# Nanobody mutations against the arginine repressor

The target is the arginine repressor from Enterobacterales.

Target sequence: MPTTTSPLKNLVLDVDHNDAVVVIHTSPGAAQLIARLLDSLGKSQGILGTIAGDDTIFVTPVQRLYRSEAA

Starting nanobody, numbered sequentially along the chain: QVQLQESGGGLVQAGGSLRLSCAASGTNLKTGIVGWYRQAPGKEREFVATIIFGVIINYADSVKGRFTISRDNAKNTVYLQMNSLKPEDTAVYYCAVSDVVDPDNPYWGQGTQVTVSS

Predicted complex (target, then binder):
Amino acid sequence: MPTTTSPLKNLVLDVDHNDAVVVIHTSPGAAQLIARLLDSLGKSQGILGTIAGDDTIFVTPVQRLYRSEAA
Amino acid sequence: QVQLQESGGGLVQAGGSLRLSCAASGTNLKTGIVGWYRQAPGKEREFVATIIFGVIINYADSVKGRFTISRDNAKNTVYLQMNSLKPEDTAVYYCAVSDVVDPDNPYWGQGTQVTVSS
């Protein structure tokens, strides 16, 4: 539960995806910070790369794991 | 205040199945880094599976093809379906969650015992 004194919590507002890309919506101005943190998780955690705007991040996963997950 | 409650552990025969649950309050698992870890007697705690943002999934090599991580957004709960269980899967299983902006400071559950008999 966020308060005005907890700026880091709840910065990720929504996550959606297709079988190739994850789209993350963030609080305004938070996207670049979060994208850098995702990049630091790296390929071992399934993240090939990210591109961030002001409030939106596109994440390319290493594998198209959603097809395998559905099976 | 973040609280995690694992459940679903128990005693099962080799080849059997169990489903572990990790129910969370005080945090949203949909937007976090959620992992399952296990610690067998006399061994270090080891990575089992993670799910990031509910969609990016990784498994330890030792469990690939047998274990499946999933989540139920409505219940704020993450699951570990464990199939084809082996005696070497015997361990205490822990759920952990961290915010993506603070990944080095996870909250841990209390753990649930899984015992696989031959």

Nothing here is measured; every structure and every effect on binding is predicted.

## Trial 1: I56T

Once I56T is in the sequence, predicted affinity is lower. In the parent sequence, I56 of CDR2 lies against target V22 and G46; with threonine, no reliable binding pose emerges. The smaller, more polar side chain probably suits this greasy patch poorly, and isoleucine stays.

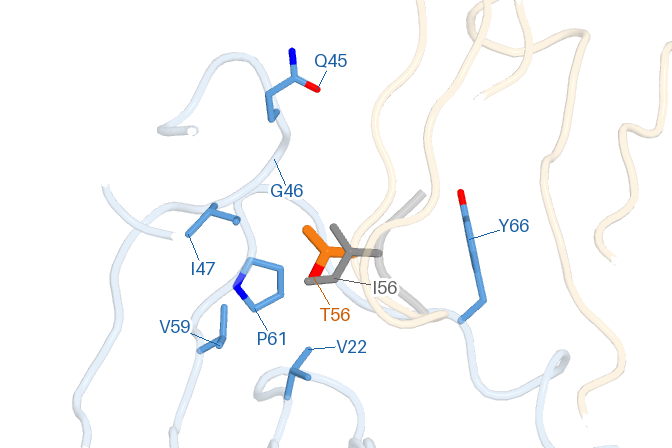
I56T near target V22, G46 and I47, with the old side chain gray, the new one orange and target residues blue. Each close-up shows one of several predicted models, with close polar atoms joined by dashes; the text follows the consensus of the predictions, so the two can differ.

## Trial 2: F53Q, I56S, N58S

Following F53Q, I56S and N58S, computed affinity decreases sharply relative to the parent sequence. Binder F53 normally covers target V12, V15, I24 and L38, while binder N58 rests on target Q45. The variant has no convincing placement. Making both 53 and 56 polar plausibly strips away hydrophobic contact, though the three effects cannot be separated.

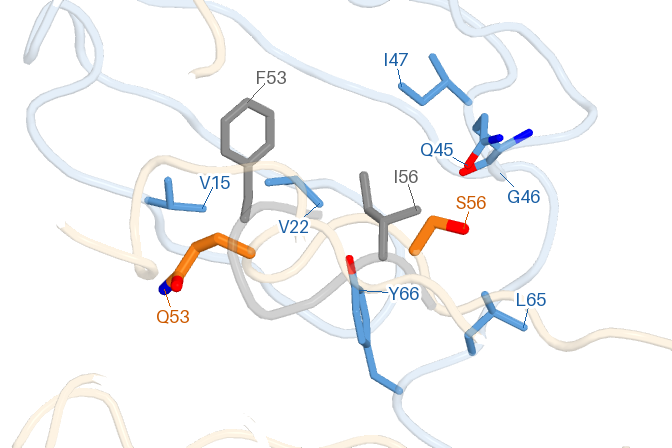
I56S and F53Q overlaid on the earlier pose, near target V15, V22 and G46.

## Trial 3: L29I, T31I

In the L29I, T31I variant, the binder's modelled hold is essentially unchanged. Position 29 makes no lasting target contact either way. Position 31 loses its contact with target V12, while binder N58 gains a hydrogen bond to the target's G46 backbone. These may offset each other, and neither mutation is kept.

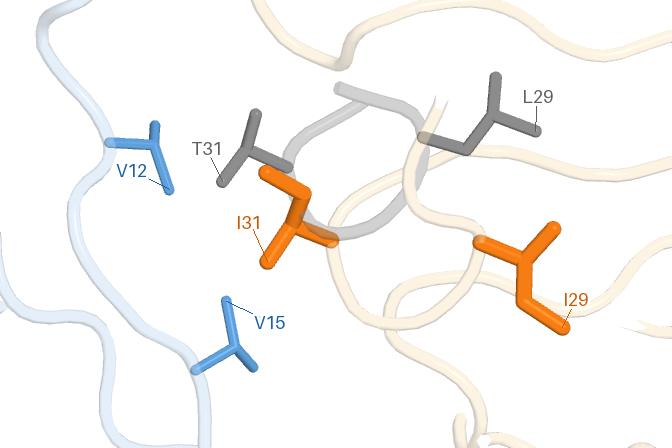
T31I and L29I with target V12 and V15.

## Trial 4: K30V, V55R, I57T

For K30V, V55R and I57T, binding is expected to fall. Valine cannot reproduce the salt bridge from binder K30 to target D14, and arginine brings bulk and charge where V55 meets target H17 and V22. Binder I57 has no steady contact to lose. Either charge change could be responsible, but the new pose is too uncertain to tell.

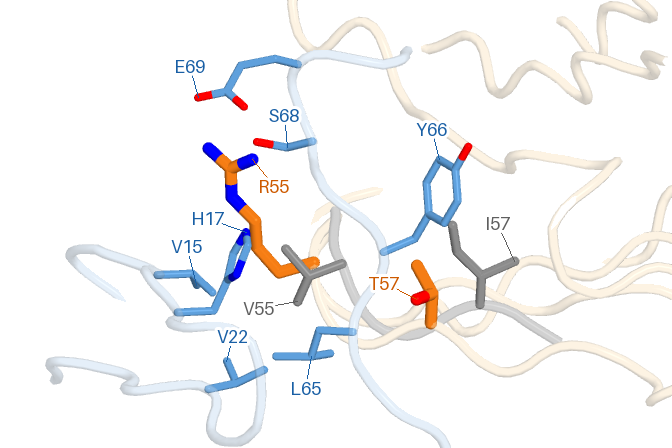
V55R and I57T near target H17, V22 and L65.

## Trial 5: I52S, F53V, N58Q

Were the binder to take on I52S, F53V and N58Q, the predicted result would be a loss of binding. Binder I52 only grazes target L41 and Q45, and N58 also meets that glutamine. No dependable pose remains. Shrinking 52 and 53 together may leave too little nonpolar surface against the target.

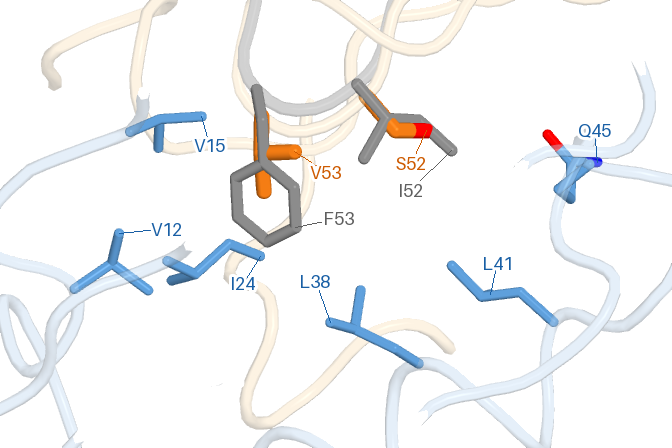
F53V and I52S near target V15, I24, L38 and L41.

## Trial 6: I52L, D99G

With I52L and D99G in place, predicted affinity is about the same. Leucine still brushes target L41 and Q45, and now I47. Glycine gives up D99's faint contacts with target L8, K9 and N10, while binder V100 picks up target L37. These look like marginal exchanges, and the parent sequence stands.

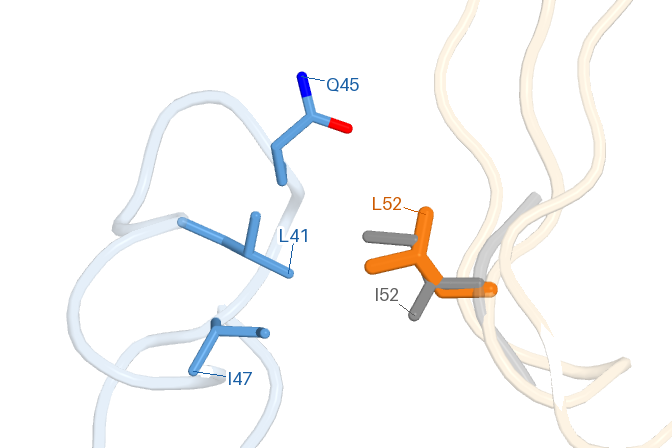
I52L beside target L41, Q45 and I47.

## Trial 7: G26S, F53H, I56M

After G26S, F53H and I56M, computed affinity decreases. Binder G26 has no regular target partner, so suspicion falls on CDR2. Histidine is more polar than phenylalanine, and methionine is more flexible than isoleucine. Either might fit the hydrophobic surface less well, though there is no trustworthy pose to check.

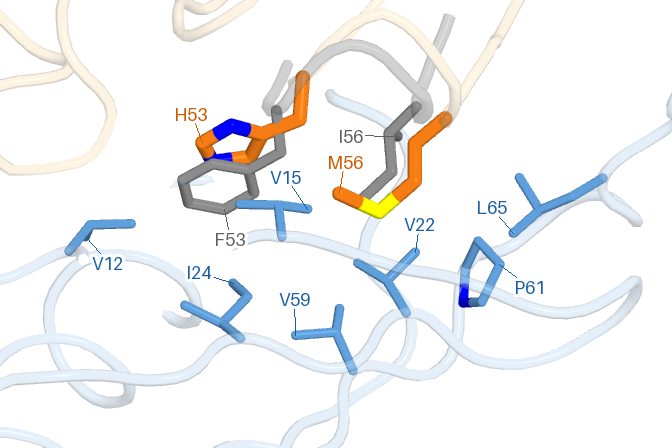
I56M and F53H near target V15, V22, I24 and V59.

## Trial 8: V100I

In the V100I variant, the predicted grip on the target is little changed. This CDR3 position keeps target I34 and trades L38 for L37 and L41 as the pose shifts. The target's helix appears to accept an extra carbon without rewarding it, so valine stays.

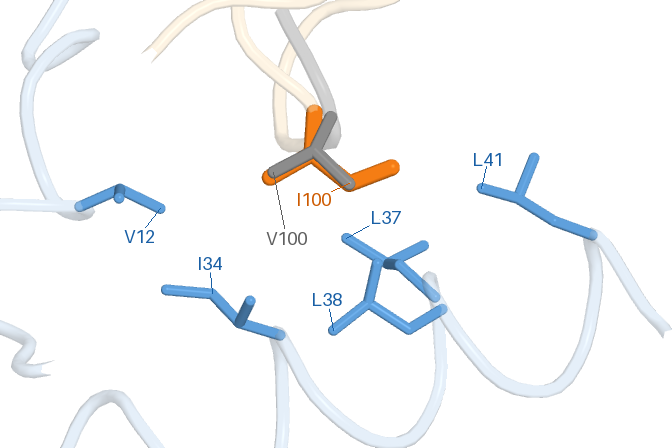
V100I with target I34, L37, L38 and L41.

## Trial 9: I57T

For I57T, binding is expected to hold. Neither side chain engages the target steadily, and the mutation is not retained. Its neutrality suggests that the loss in trial 4 comes from K30V, V55R or both.

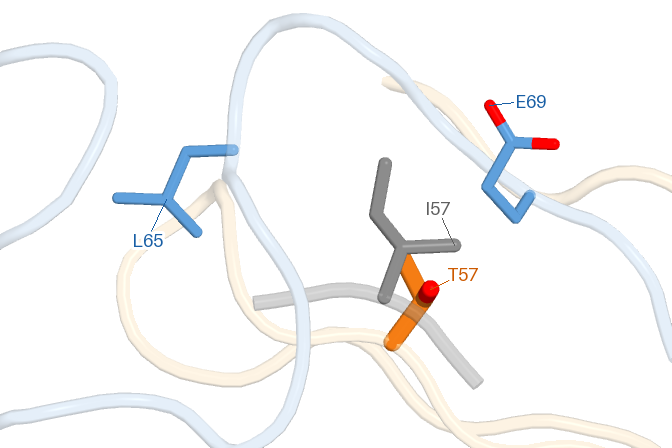
I57T with target L65 and E69.

## Trial 10: G32N, F53I

Adopting G32N and F53I would improve predicted binding. Binder N32 now lightly touches target L8 and N10, while I53 keeps target V15 and I24 but loses V12 and L38. Elsewhere, binder V2 meets target L8, and binder D99 and Y107 hydrogen-bond to the backbones of target N10 and S6, respectively. Closer engagement of the target's N-terminal stretch may outweigh the smaller footprint at 53. This variant becomes the parent sequence.

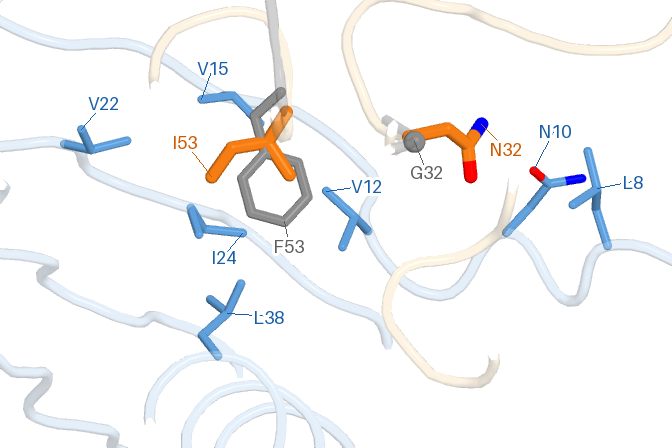
F53I and G32N near target L8, N10, V15 and I24.

## Trial 11: T31D, I51E, G54S

Once T31D, I51E and G54S are introduced, predicted affinity is far lower. Binder T31 lies on target V12, whereas I51 and G54 lack stable target contacts. The variant cannot be placed reliably. Aspartate may be unwelcome near target V12 and the acidic D14, and glutamate could disturb the nanobody's own packing.

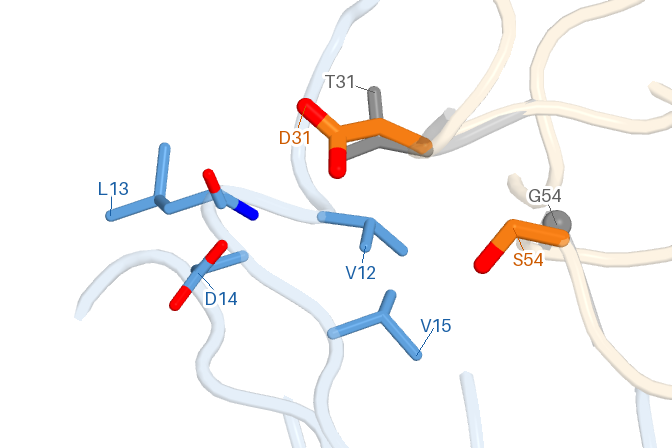
T31D and G54S overlaid on the earlier pose, near target V12, D14 and V15.

## Trial 12: G54M, P106V

Following G54M and P106V, modelled affinity decreases. Neither new side chain holds a target contact, and P106's light touch on target T5 disappears. The pose shifts: binder I33 and I52 gain target L41, and K30 bonds to the target's L13 backbone, but binder V2 and T27 leave target L8 and I53 leaves target V15. The cost may be indirect, through altered loop shape.

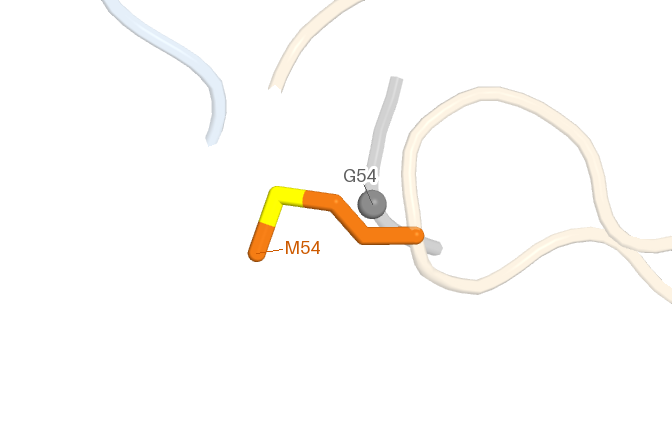
G54M, with no target residue close enough to draw.

## Trial 13: G54L, V100F

In the G54L, V100F variant, the computed hold is much weaker. Binder V100 sits against target L38 in the parent sequence, and the variant yields no credible pose. An aromatic ring may crowd a site that tolerates isoleucine, while replacing the noncontacting glycine may strain CDR2.

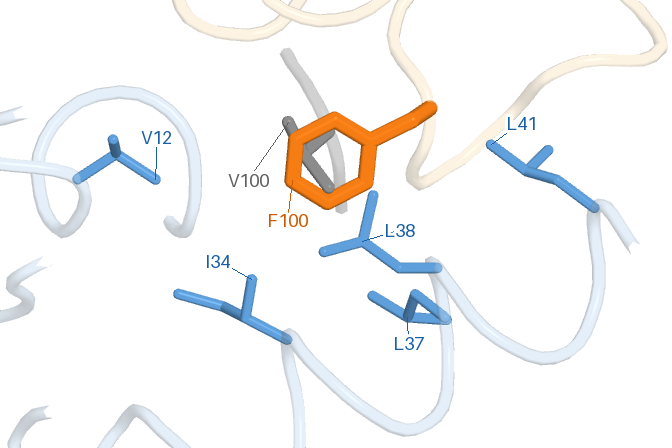
V100F with target I34, L37, L38 and L41.

## Trial 14: L29N, I53F, N58G

For L29N, I53F and N58G, binding is expected to rise. Position 29 still has no steady contact, while the restored F53 adds target L38 to V15 and I24. Glycine surrenders N58's hydrogen bonds to target Q45, but in the shifted pose binder F47 settles on target S44 and Q45, and binder I33 on target L41. This packing apparently outweighs further losses at target L8 and K9. All three mutations carry forward.

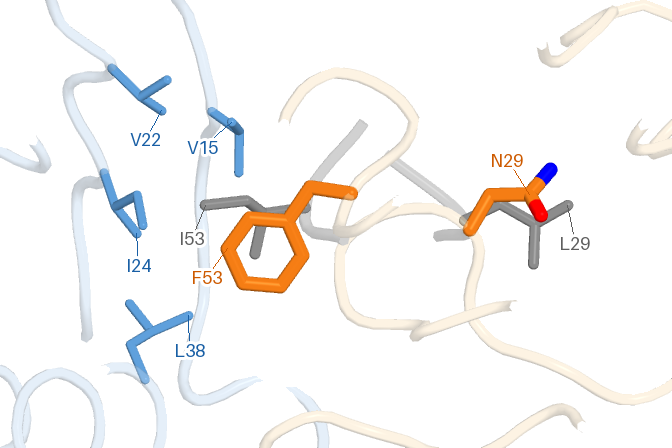
I53F and L29N with target V15, V22, I24 and L38.

## Trial 15: I56V

Were the binder to take on I56V, predicted binding would hardly change. Valine keeps target G46 but loses V22 and I47. Among other rearrangements, binder F53 reaches target V22 and binder V55 reaches target L65, perhaps compensating. Since similarly sized threonine fares worse in trial 1, polarity may matter more than length, although the backgrounds differ. I56 stays.

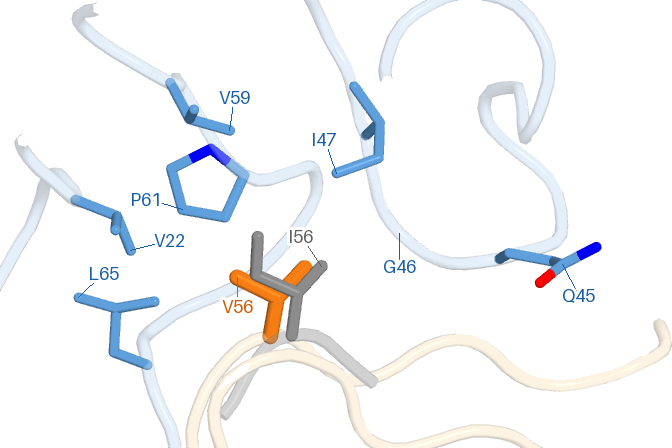
I56V near target V22, G46 and I47.

## Trial 16: K30N

Once K30N is in the sequence, predicted affinity is higher. In this parent sequence, K30 hydrogen-bonds to the target's L13 backbone instead of pairing with D14. Asparagine lies against target K9 and bonds to its backbone, suggesting that a short amide suits this loop. Binder F53 takes over target V12 from T31, and binder V100 and V101 gain target I34. The mutation is kept.

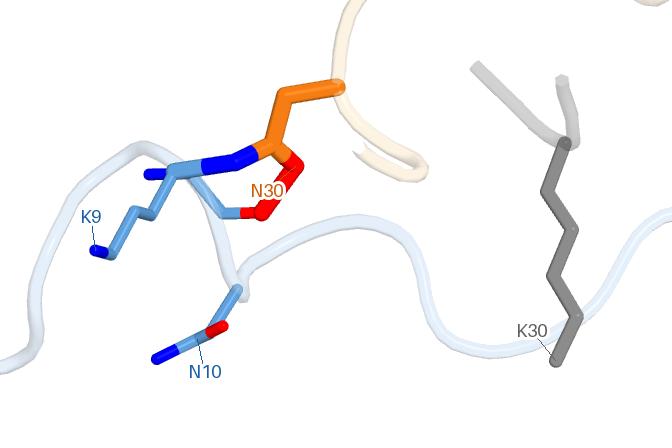
K30N beside target K9 and N10, with the old binder overlaid on the new pose.

## The final design

The best design comes from trial 16: QVQLQESGGGLVQAGGSLRLSCAASGTNNNTNIVGWYRQAPGKEREFVATIIFGVIIGYADSVKGRFTISRDNAKNTVYLQMNSLKPEDTAVYYCAVSDVVDPDNPYWGQGTQVTVSS

It differs from the start by L29N, K30N, G32N and N58G. It is predicted to bind far better, with moderate confidence in the modelled interface.

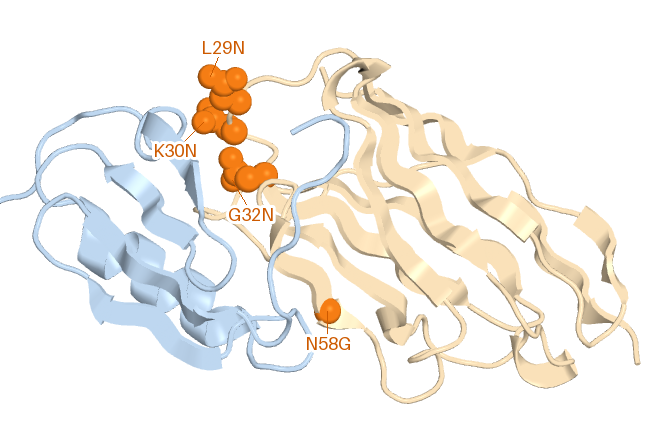
The final complex, with the target pale blue, the binder pale orange and side chains that differ from the start as orange spheres.

## What this target wants

The predictions favor a hydrophobic center: a large nonpolar side chain at binder 53 over target V12, V15, I24 and L38, and isoleucine or valine at 56 near target V22 and G46. Binder I33, I52, V100, V101 and P103 cover the target's helix with aliphatic groups.

At the edges, they favor asparagine at binder 30 against the target's K9 backbone, and framework F47 over target S44 and Q45. Binder N29, N32 and G58 accompany gains, but none is tested alone.

They argue against polar residues at 56. Less certainly, because these changes come only in combinations, they also disfavor small or polar residues at 53, an aromatic at 100, new charges at 31, 51 or 55, and replacing G54.